A methionine on an exposed strand is the most distinctive residue of this site. It lies between two glycines, with a tryptophan just beyond and a helix running nearby. The site belongs to a SnoaL-like domain-containing protein from Phycisphaerae, and the design aimed at it is a 71-residue minibinder.

Target sequence: MAKKSKKSPAPKPAAKKSASKKPAAKKPAKSGAKSGASKLAPKPVSSGKGATPAEIGAAVVAHLNSGAMSDTPLWDKFWSDAIESIEGSGMGWAGRKAMEAKCAEFMGENEILGCRASGPFVGATGFAVHIEIELKPKGGDVMQMKEVAVYTVKNGKVVREEFMYGGC

Starting binder sequence: SLEEIRRRALALARRIRERLKARGSKVSIEGDFANGRPYFLLIPDDSATVEEINALFREVLDELEAFRASQ

This is the structural model for those sequences.
């Protein structure tokens, strides 16, 4: 039953054979995009209000293992509208709408046959989850993908997700 | 060299960004470089549709793939 879950904003390494396939809501043209890497690096957790990394991580793992058909309830509760979604290819999507577009493209190109999540592994800036996906690309053979998804939490919300594959 | 690759990747991101701006695209791009590889962030404005975002993704992906092949 770990199937059909569109895992968390789902890494798309092989999904597009591009292995990649990103923000703006709160990001005027100049923010974070200065190649300073600060947008792509974990930031210290600034908790004090809202859900903790451990609480969000537990919810993410439970959701991914639930067979849920949609990640929207999880995103509505715990994702920042200014989410940055980074794939192992180096492609990123900024903002909730861009992240949703990425996920819709992935789901249109692949049939998800199963998903299992392990964790959360909680750290100072957020949490990580190990994810195993069985999928079938259109016109392709069933394949298995393994990845580590790393989530940065700030003020009770996931503000960055990065999917790491090919060595993890 | 790693610095040479970094310079080329950021230059590519700048060229794409300027091209998109010149044609009034609702989606912009920013470039970064970390851990020996380029990163490109797609940044749609509020009016961009899913179709516009995904069309730009495919365009940028083609250029990224060409960049990788030229290394």
């Amino acid at each position: 039953m770990a199937k059909k879950s569109k895992k968390s904003p789902a890494p798309k390494p092989a999904a597009k054979k591009s292995a990649s396939k990103k923000p703006a809501a709160k990001k005027p043209a100049k923010s974070g995009a200065k190649s300073g890497a600060s947008k792509l690096a974990p930031k210290p957790v600034s908790s004090g209000k809202g859900a903790t990394p451990a609480e969000i991580g537990a919810a993410v793992v439970a959701h991914l293992n639930s067979g849920a058909m949609s990640d929207t309830p999880l995103w509505d509760k715990f994702w920042s509208d200014a989410i940055e979604s980074i794939e192992g290819s180096g492609m990123g999507w900024a903002g909730r709408k861009a992240m949703e577009a990425k996920c819709a493209e992935f789901m249109g190109e692949n049939e998800i046959l199963g998903c299992r999540a392990s964790g959360p592994f909680v750290g100072a800036t957020g949490f990580a989850v190990h994810i195993e996906i069985e999928l079938k690309p259109k016109g392709g053979d069933v394949m298995q993908m393994k990845e580590v998804a790393v989530y940065t939490v700030k003020n009770g919300k996931v503000v960055r997700e990065e999917f790491m594959y090919g060595g993890c | 060299s790693l610095e040479e690759i970094r310079r080329r990747a950021l230059a590519l991101a700048r060229r794409i960004r300027e091209r998109l701006k010149a044609r009034g695209s609702k989606v912009s791009i920013e470039g970064d470089f970390a851990n020996g590889r380029p990163y490109f962030l797609l940044i749609p404005d509020d009016s961009a549709t899913v179709e516009e975002i995904n069309a730009l993704f495919r365009e940028v992906l083609d250029e990224l793939e060409a960049f990788r092949a030229s290394q």

Nothing here has been measured in a lab: the structures are predictions, and every outcome is a model's judgment of the interface.

That methionine is the target's Met91. In the starting complex, the binder's second strand runs alongside it, with Phe40 and Leu42 making backbone hydrogen bonds to the target's Gly90, Gly92 and Ala94. The binder's second helix lies across Met91 and Trp93 and reaches the target helix that carries Lys97, Ala98, Ala101 and Glu105. Each trial mutates the binder and is compared with the parent, meaning the best design so far.

The first trial is F57G, in the binder's second helix, where Phe57 rests against the target's Met91 and Trp93. The mutant is a far better predicted binder and becomes the parent. Gly57 only grazes Met91, but the binder settles into a different position. Its Leu61 now reaches Met91 and its Leu41 meets the target's Glu84, while its Asn54 gives up a hydrogen bond to the backbone of Ala101. The ring may have been propping the helix away from the target, despite looking like a good hydrophobic contact.

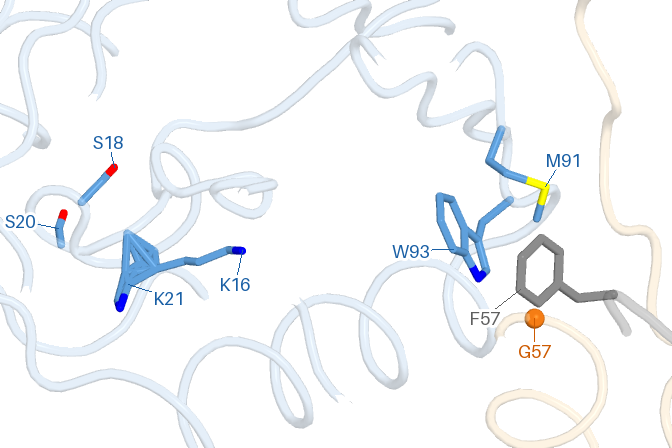
F57G near the target's Met91 and Trp93, with the old side chain in gray, the new one in orange and target residues in blue. Throughout, dashed lines are the polar contacts of just the one model drawn; a bond that most other predictions lack is treated as absent in the text.

D46P changes a binder loop residue whose backbone hydrogen-bonds to the target's Lys97. The design ranks about the same, and the parent stays. Proline keeps only a faint contact with Lys97, so that bond seems dispensable, perhaps because the binder's Ala48 also engages the lysine.

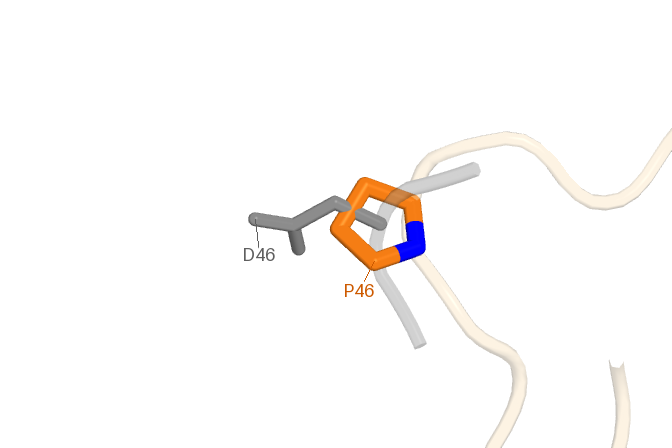
D46P, with no target residue close enough to be drawn.

In the second helix, L64M replaces a leucine that sits against the target's Gly90 and Met91. The predicted effect is negative. Methionine touches the same residues, while the binder's Leu41 loses contact with Glu84. A longer, more flexible chain may fill this shallow spot less snugly than leucine.

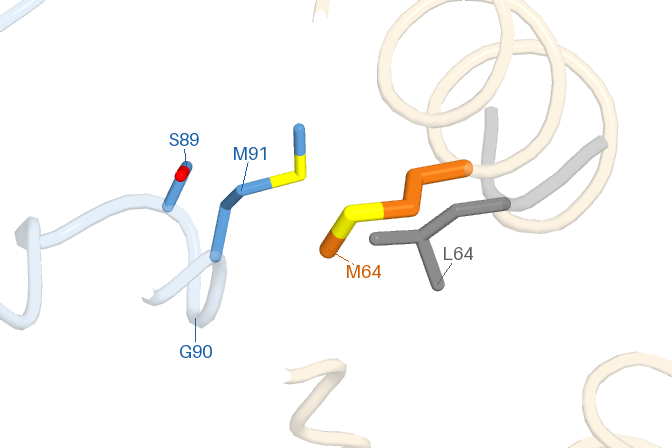
L64M beside the target's Ser89, Gly90 and Met91.

One helical turn earlier, L61K alters a leucine in contact with the target's Met91 and Lys6. The modelled interaction is essentially unchanged, and leucine stays. Lys61 still meets Met91, probably through the hydrocarbon part of its side chain. Leu41 loses Glu84 here too, so that loss alone is unlikely to explain the L64M result.

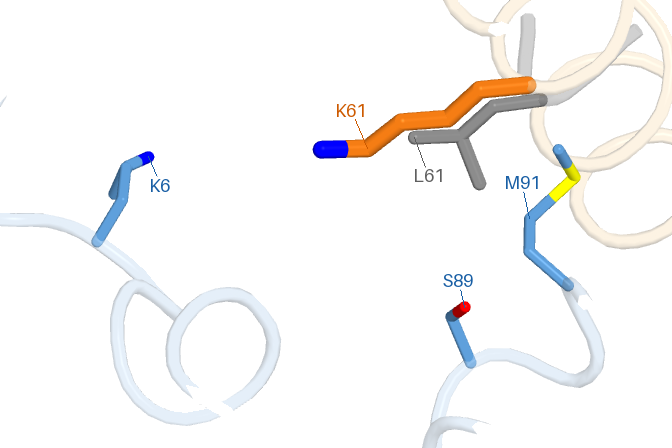
L61K with the target's Lys6, Ser89 and Met91.

Y39W moves to the binder's pairing strand, where Tyr39 lies over the target's Ile86 and Gly90. This one ranks worse. Tryptophan covers the same residues, but the binder's Leu42 no longer touches Trp93. The larger ring may disturb how the strand sits farther along.

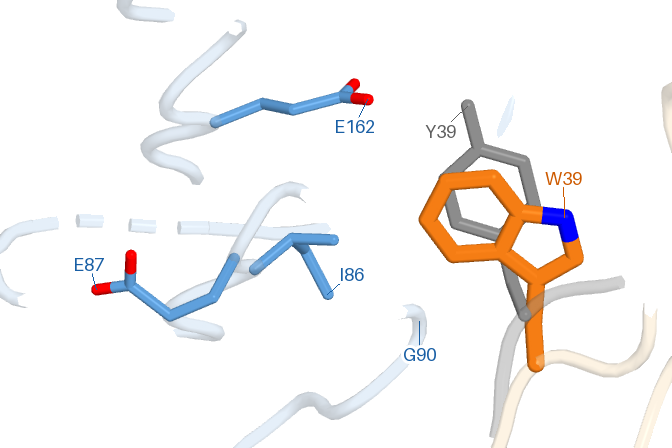
Y39W among the target's Ile86, Glu87, Gly90 and Glu162.

Near the end of the second helix, R68V removes an arginine that hydrogen-bonds to the backbone of the target's Ser89. The mutation is computed to be favorable, and the parent now carries F57G+R68V. Val68 makes no lasting contact with the target, so new contacts at this position cannot explain the gain. Holding a long, flexible arginine at the rim may have cost more than its bond returned.

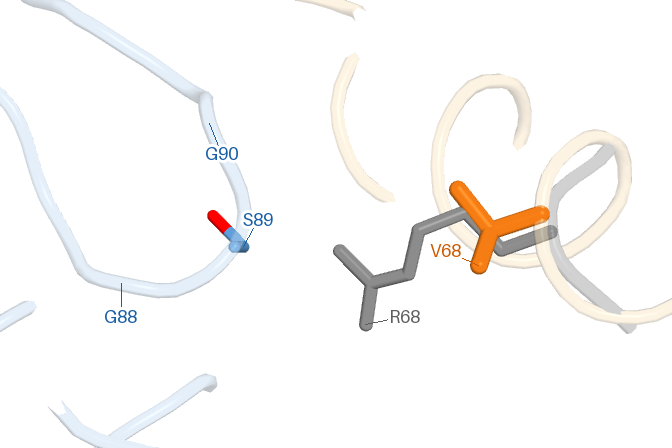
R68V near the target's Gly88, Ser89 and Gly90.

L64M is tried on this new parent, in which Leu64 still lies against the target's Gly90 and Met91. The modelled interaction gets much weaker. Methionine keeps those contacts and extends to Ser89, so touching more of the target is no guarantee of a better fit. Both backgrounds suggest that leucine's compact, branched shape matters here.

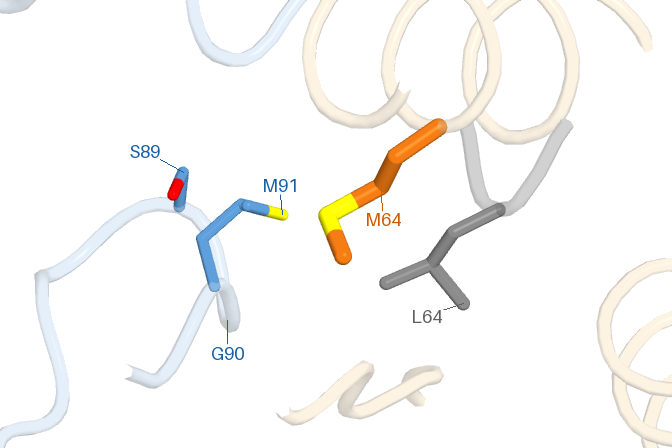
L64M in the Val68 background, with the target's Ser89, Gly90 and Met91.

L61K also returns, replacing a leucine whose target partner is now Met91 alone. The ranking hardly moves, and the mutation is not kept. Lysine again preserves the contact, which suggests a partly exposed position where a charged tip can reach water.

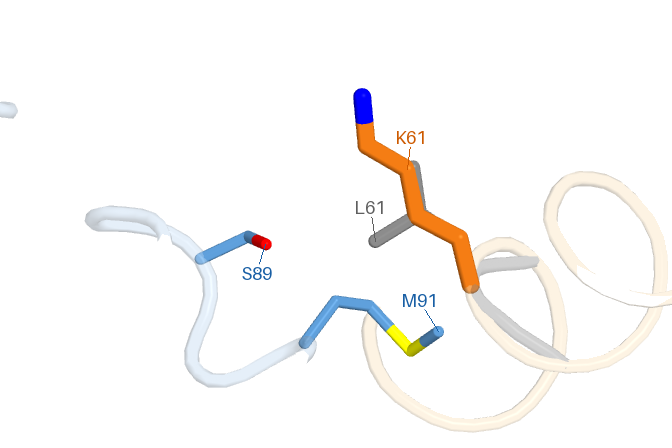
L61K near the target's Ser89 and Met91, with the old binder overlaid on the new pose.

E65K reverses the charge of a binder helix residue that has no regular partner on the target. The predicted effect is neutral, so glutamate remains. Lys65 picks up a contact with Pro11, in the target's lysine-rich N-terminal stretch. That segment looks flexible from its sequence, and touching it may be worth little.

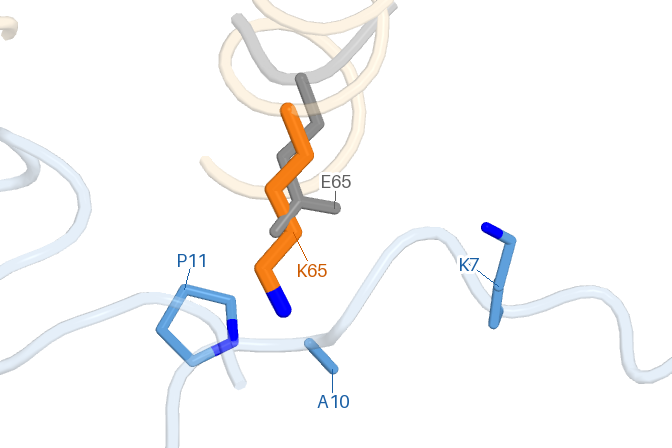
E65K with the target's Lys7, Ala10 and Pro11.

Y39R revisits the strand tyrosine, which in this parent covers the target's Ile86 and Gly90 and also hydrogen-bonds to Glu162. The result is a poorer predicted binder. Arginine forms a salt bridge with Glu162 and stays against Gly90, but lets go of Ile86. The charge pair apparently cannot repay the lost hydrophobic contact. Taken with Y39W, this suggests that the spot suits a ring of tyrosine's size.

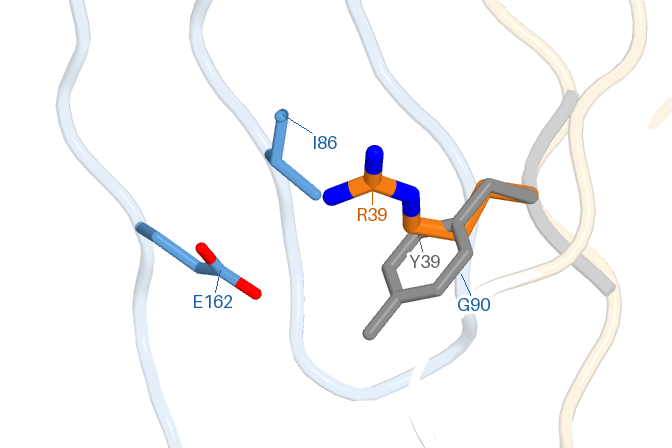
Y39R beside the target's Ile86, Gly90 and Glu162.

Next door, P38L replaces a binder proline that only brushes the target's Gly90. It is computed to be strongly unfavorable. Leucine makes just glancing contact with Ser89 and Gly90, while the binder's Phe40 gains contact with Met91 and its Asn54 regains the bond to Ala101's backbone. These changes do not explain the drop. Proline restricts the backbone, and it may help shape the start of the pairing strand.

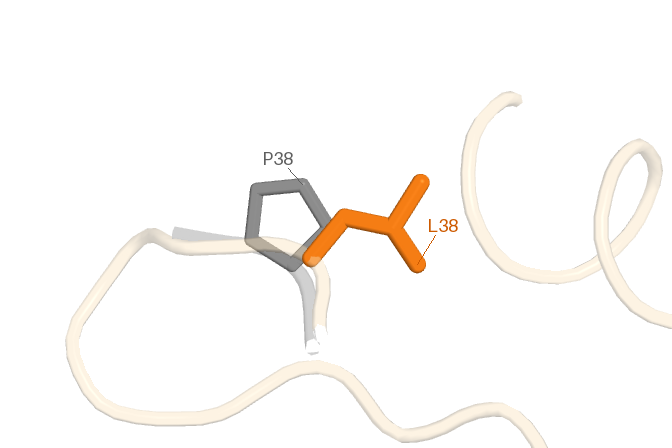
P38L, with no target residue within drawing distance.

R58K swaps one positive residue for another in the second helix, where Arg58 forms a salt bridge with the target's Glu105. The two designs rank about level, and arginine is retained. Lys58 holds no consistent contact with the target, so the bridge seems to add little, as is common for charge pairs exposed to water.

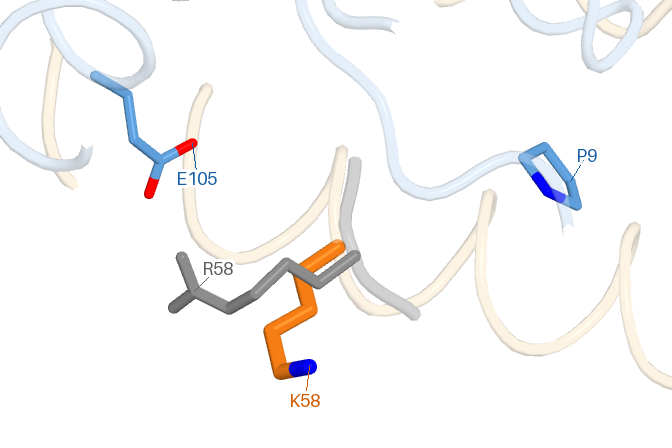
R58K with the target's Pro9 and Glu105.

L61I exchanges the leucine lying against the target's Met91 for its isomer. The modelled interaction gets weaker. Ile61 still touches Met91, but the binder's Leu64 loses Gly90. Since lysine is tolerated here, shape seems to count for more than hydrophobicity. Isoleucine branches right next to the backbone, unlike leucine or lysine, and may sit awkwardly in this helix.

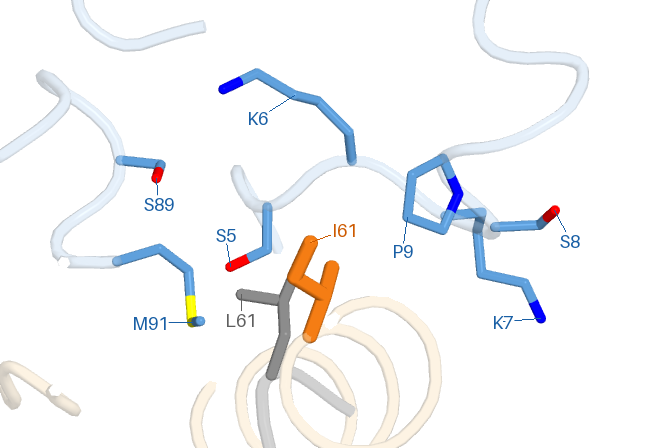
L61I with the target's Ser89, Met91 and the stretch from Ser5 to Pro9.

G57W puts the largest side chain where the parent's glycine just skims the target's Met91. The design ranks far worse. Trp57 contacts Met91, Trp93, Pro9 and Lys12, and the binder's Asn54 gains a hydrogen bond to Glu105. However, Leu61 comes off Met91 and Leu64 comes off Gly90. Like the original phenylalanine, the ring probably acts as a wedge that keeps the later turns of the helix from settling.

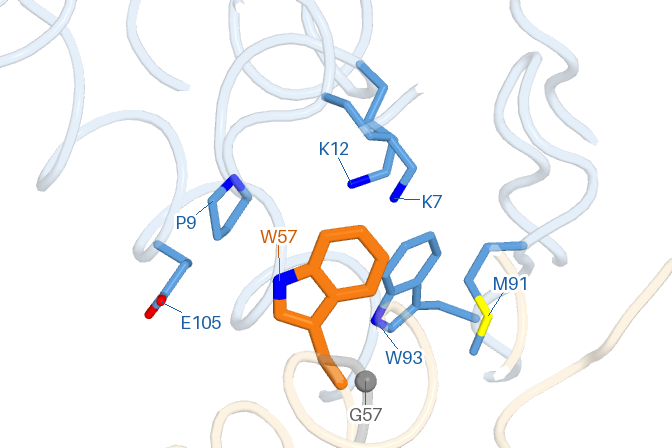
G57W among the target's Lys7, Pro9, Lys12, Met91, Trp93 and Glu105.

G57D tries a short, charged side chain in place of the same glycine at the edge of Met91. The predicted effect is negative. Asp57 finds no stable partner, and the binder moves on the target. A carboxylate is probably unwelcome facing this hydrophobic patch, and even a modest side chain may take up too much room.

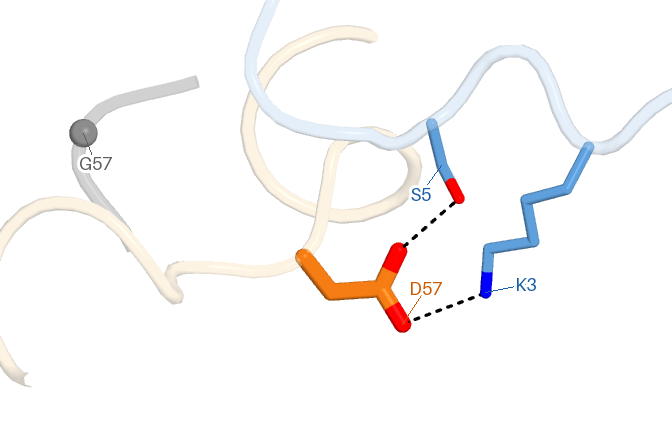
G57D near the target's Lys3 and Ser5, with the old binder superposed on the new pose.

In the loop leading into the second helix, T49V changes a threonine that makes only fleeting contact with the target's Lys97. The mutant is a much poorer predicted binder. Val49 stays clear of the target, and the binder docks differently. Valine has nearly threonine's shape but lacks its hydroxyl. Threonines just before a helix often cap it by hydrogen-bonding to its first turn, so the damage may begin within the binder.

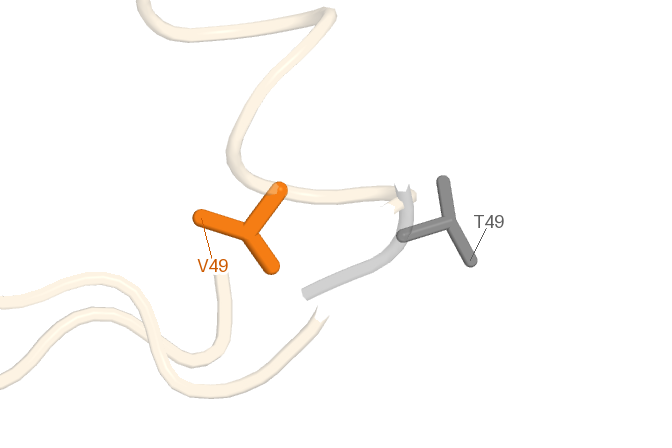
T49V, with the old binder aligned to the new pose and no target residue near enough to draw.

F40I alters a binder strand residue that pairs through its backbone with the target's Gly90 and Gly92. It is computed to be unfavorable. Ile40 keeps the same hydrogen bonds, so the interface contacts offer no explanation. The phenyl ring may support the binder's own core behind the strand.

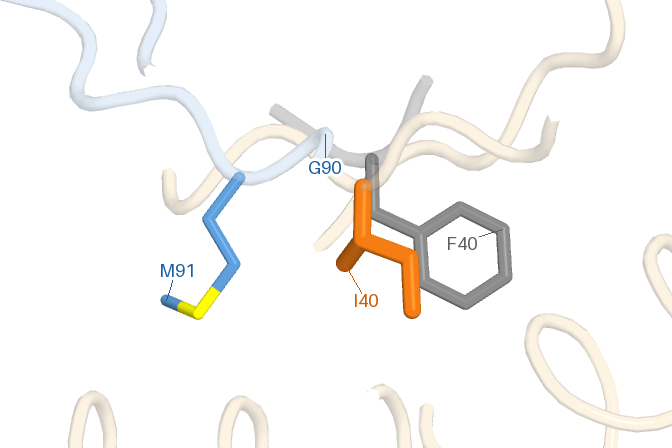
F40I beside the target's Gly90 and Met91.

N54Y enlarges a binder helix residue that nestles against the target's Ala101 and Glu105. The modelled interaction becomes far weaker. Tyr54 touches Glu105 and hydrogen-bonds to it, but loses Ala101. The ring is likely too bulky for a place where the two helices approach closely.

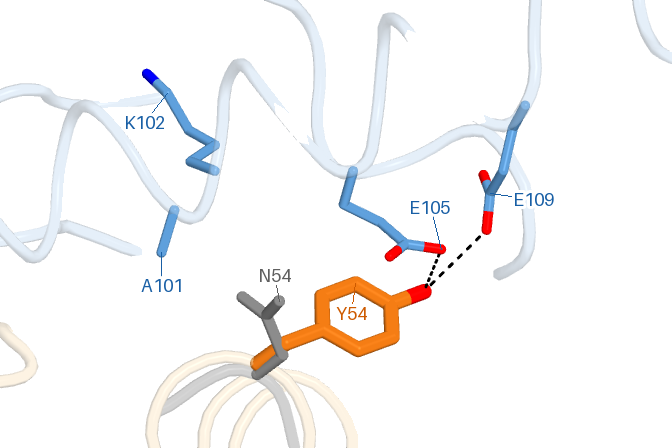
N54Y facing the target's Ala101, Lys102, Glu105 and Glu109.

The best design overall is F57G+R68V. It ranks far better than the starting binder, and its interface is predicted with confidence.

Final binder sequence: SLEEIRRRALALARRIRERLKARGSKVSIEGDFANGRPYFLLIPDDSATVEEINALGREVLDELEAFVASQ

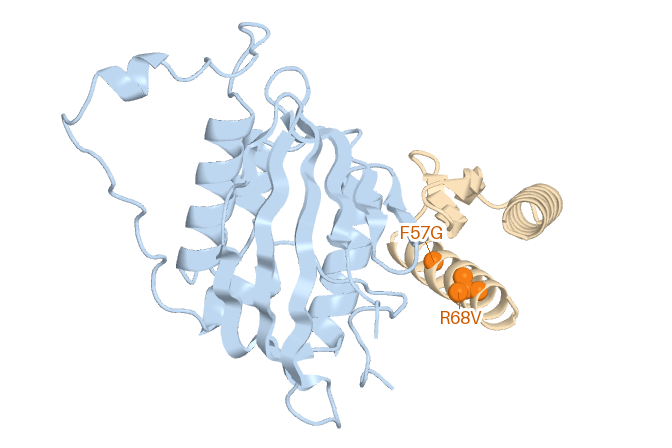
The final complex, with the target in pale blue, the binder in pale orange and the side chains that differ from the start as orange spheres.

For this target, the predictions favor a binder that pairs a strand with the backbone of Gly90, Gly92 and Ala94, as the binder's Phe40 and Leu42 do. Along that strand, they prefer tyrosine at 39, where it covers the target's Ile86 and reaches Glu162, along with proline at 38 and phenylalanine at 40. The binder's Leu41, Leu42, Ile43 and Pro44 add hydrophobic contacts around the target's Trp93, Ala94 and Ala98, though none of them was varied.

Over Met91, the predictions favor a helix with room to lie close. That means glycine at binder position 57, leucine or lysine at 61 and leucine at 64, with the unvaried Val60 alongside. Toward the target's helix, the binder's Val50 and Ile53 meet Ala101, a compact asparagine suits 54, and threonine at 49 probably steadies the first turn. Polar contacts at the rim seem to matter less: those of Asp46 and Arg58 can be lost with little predicted change, and valine is preferred to arginine at 68.

The substitutions to avoid, by these predictions, are an aromatic ring or aspartate at 57, tyrosine at 54, isoleucine at 61, methionine at 64, and tryptophan or arginine at 39. Replacing Pro38 or Thr49 also calls for caution, even though both have so little contact with the target.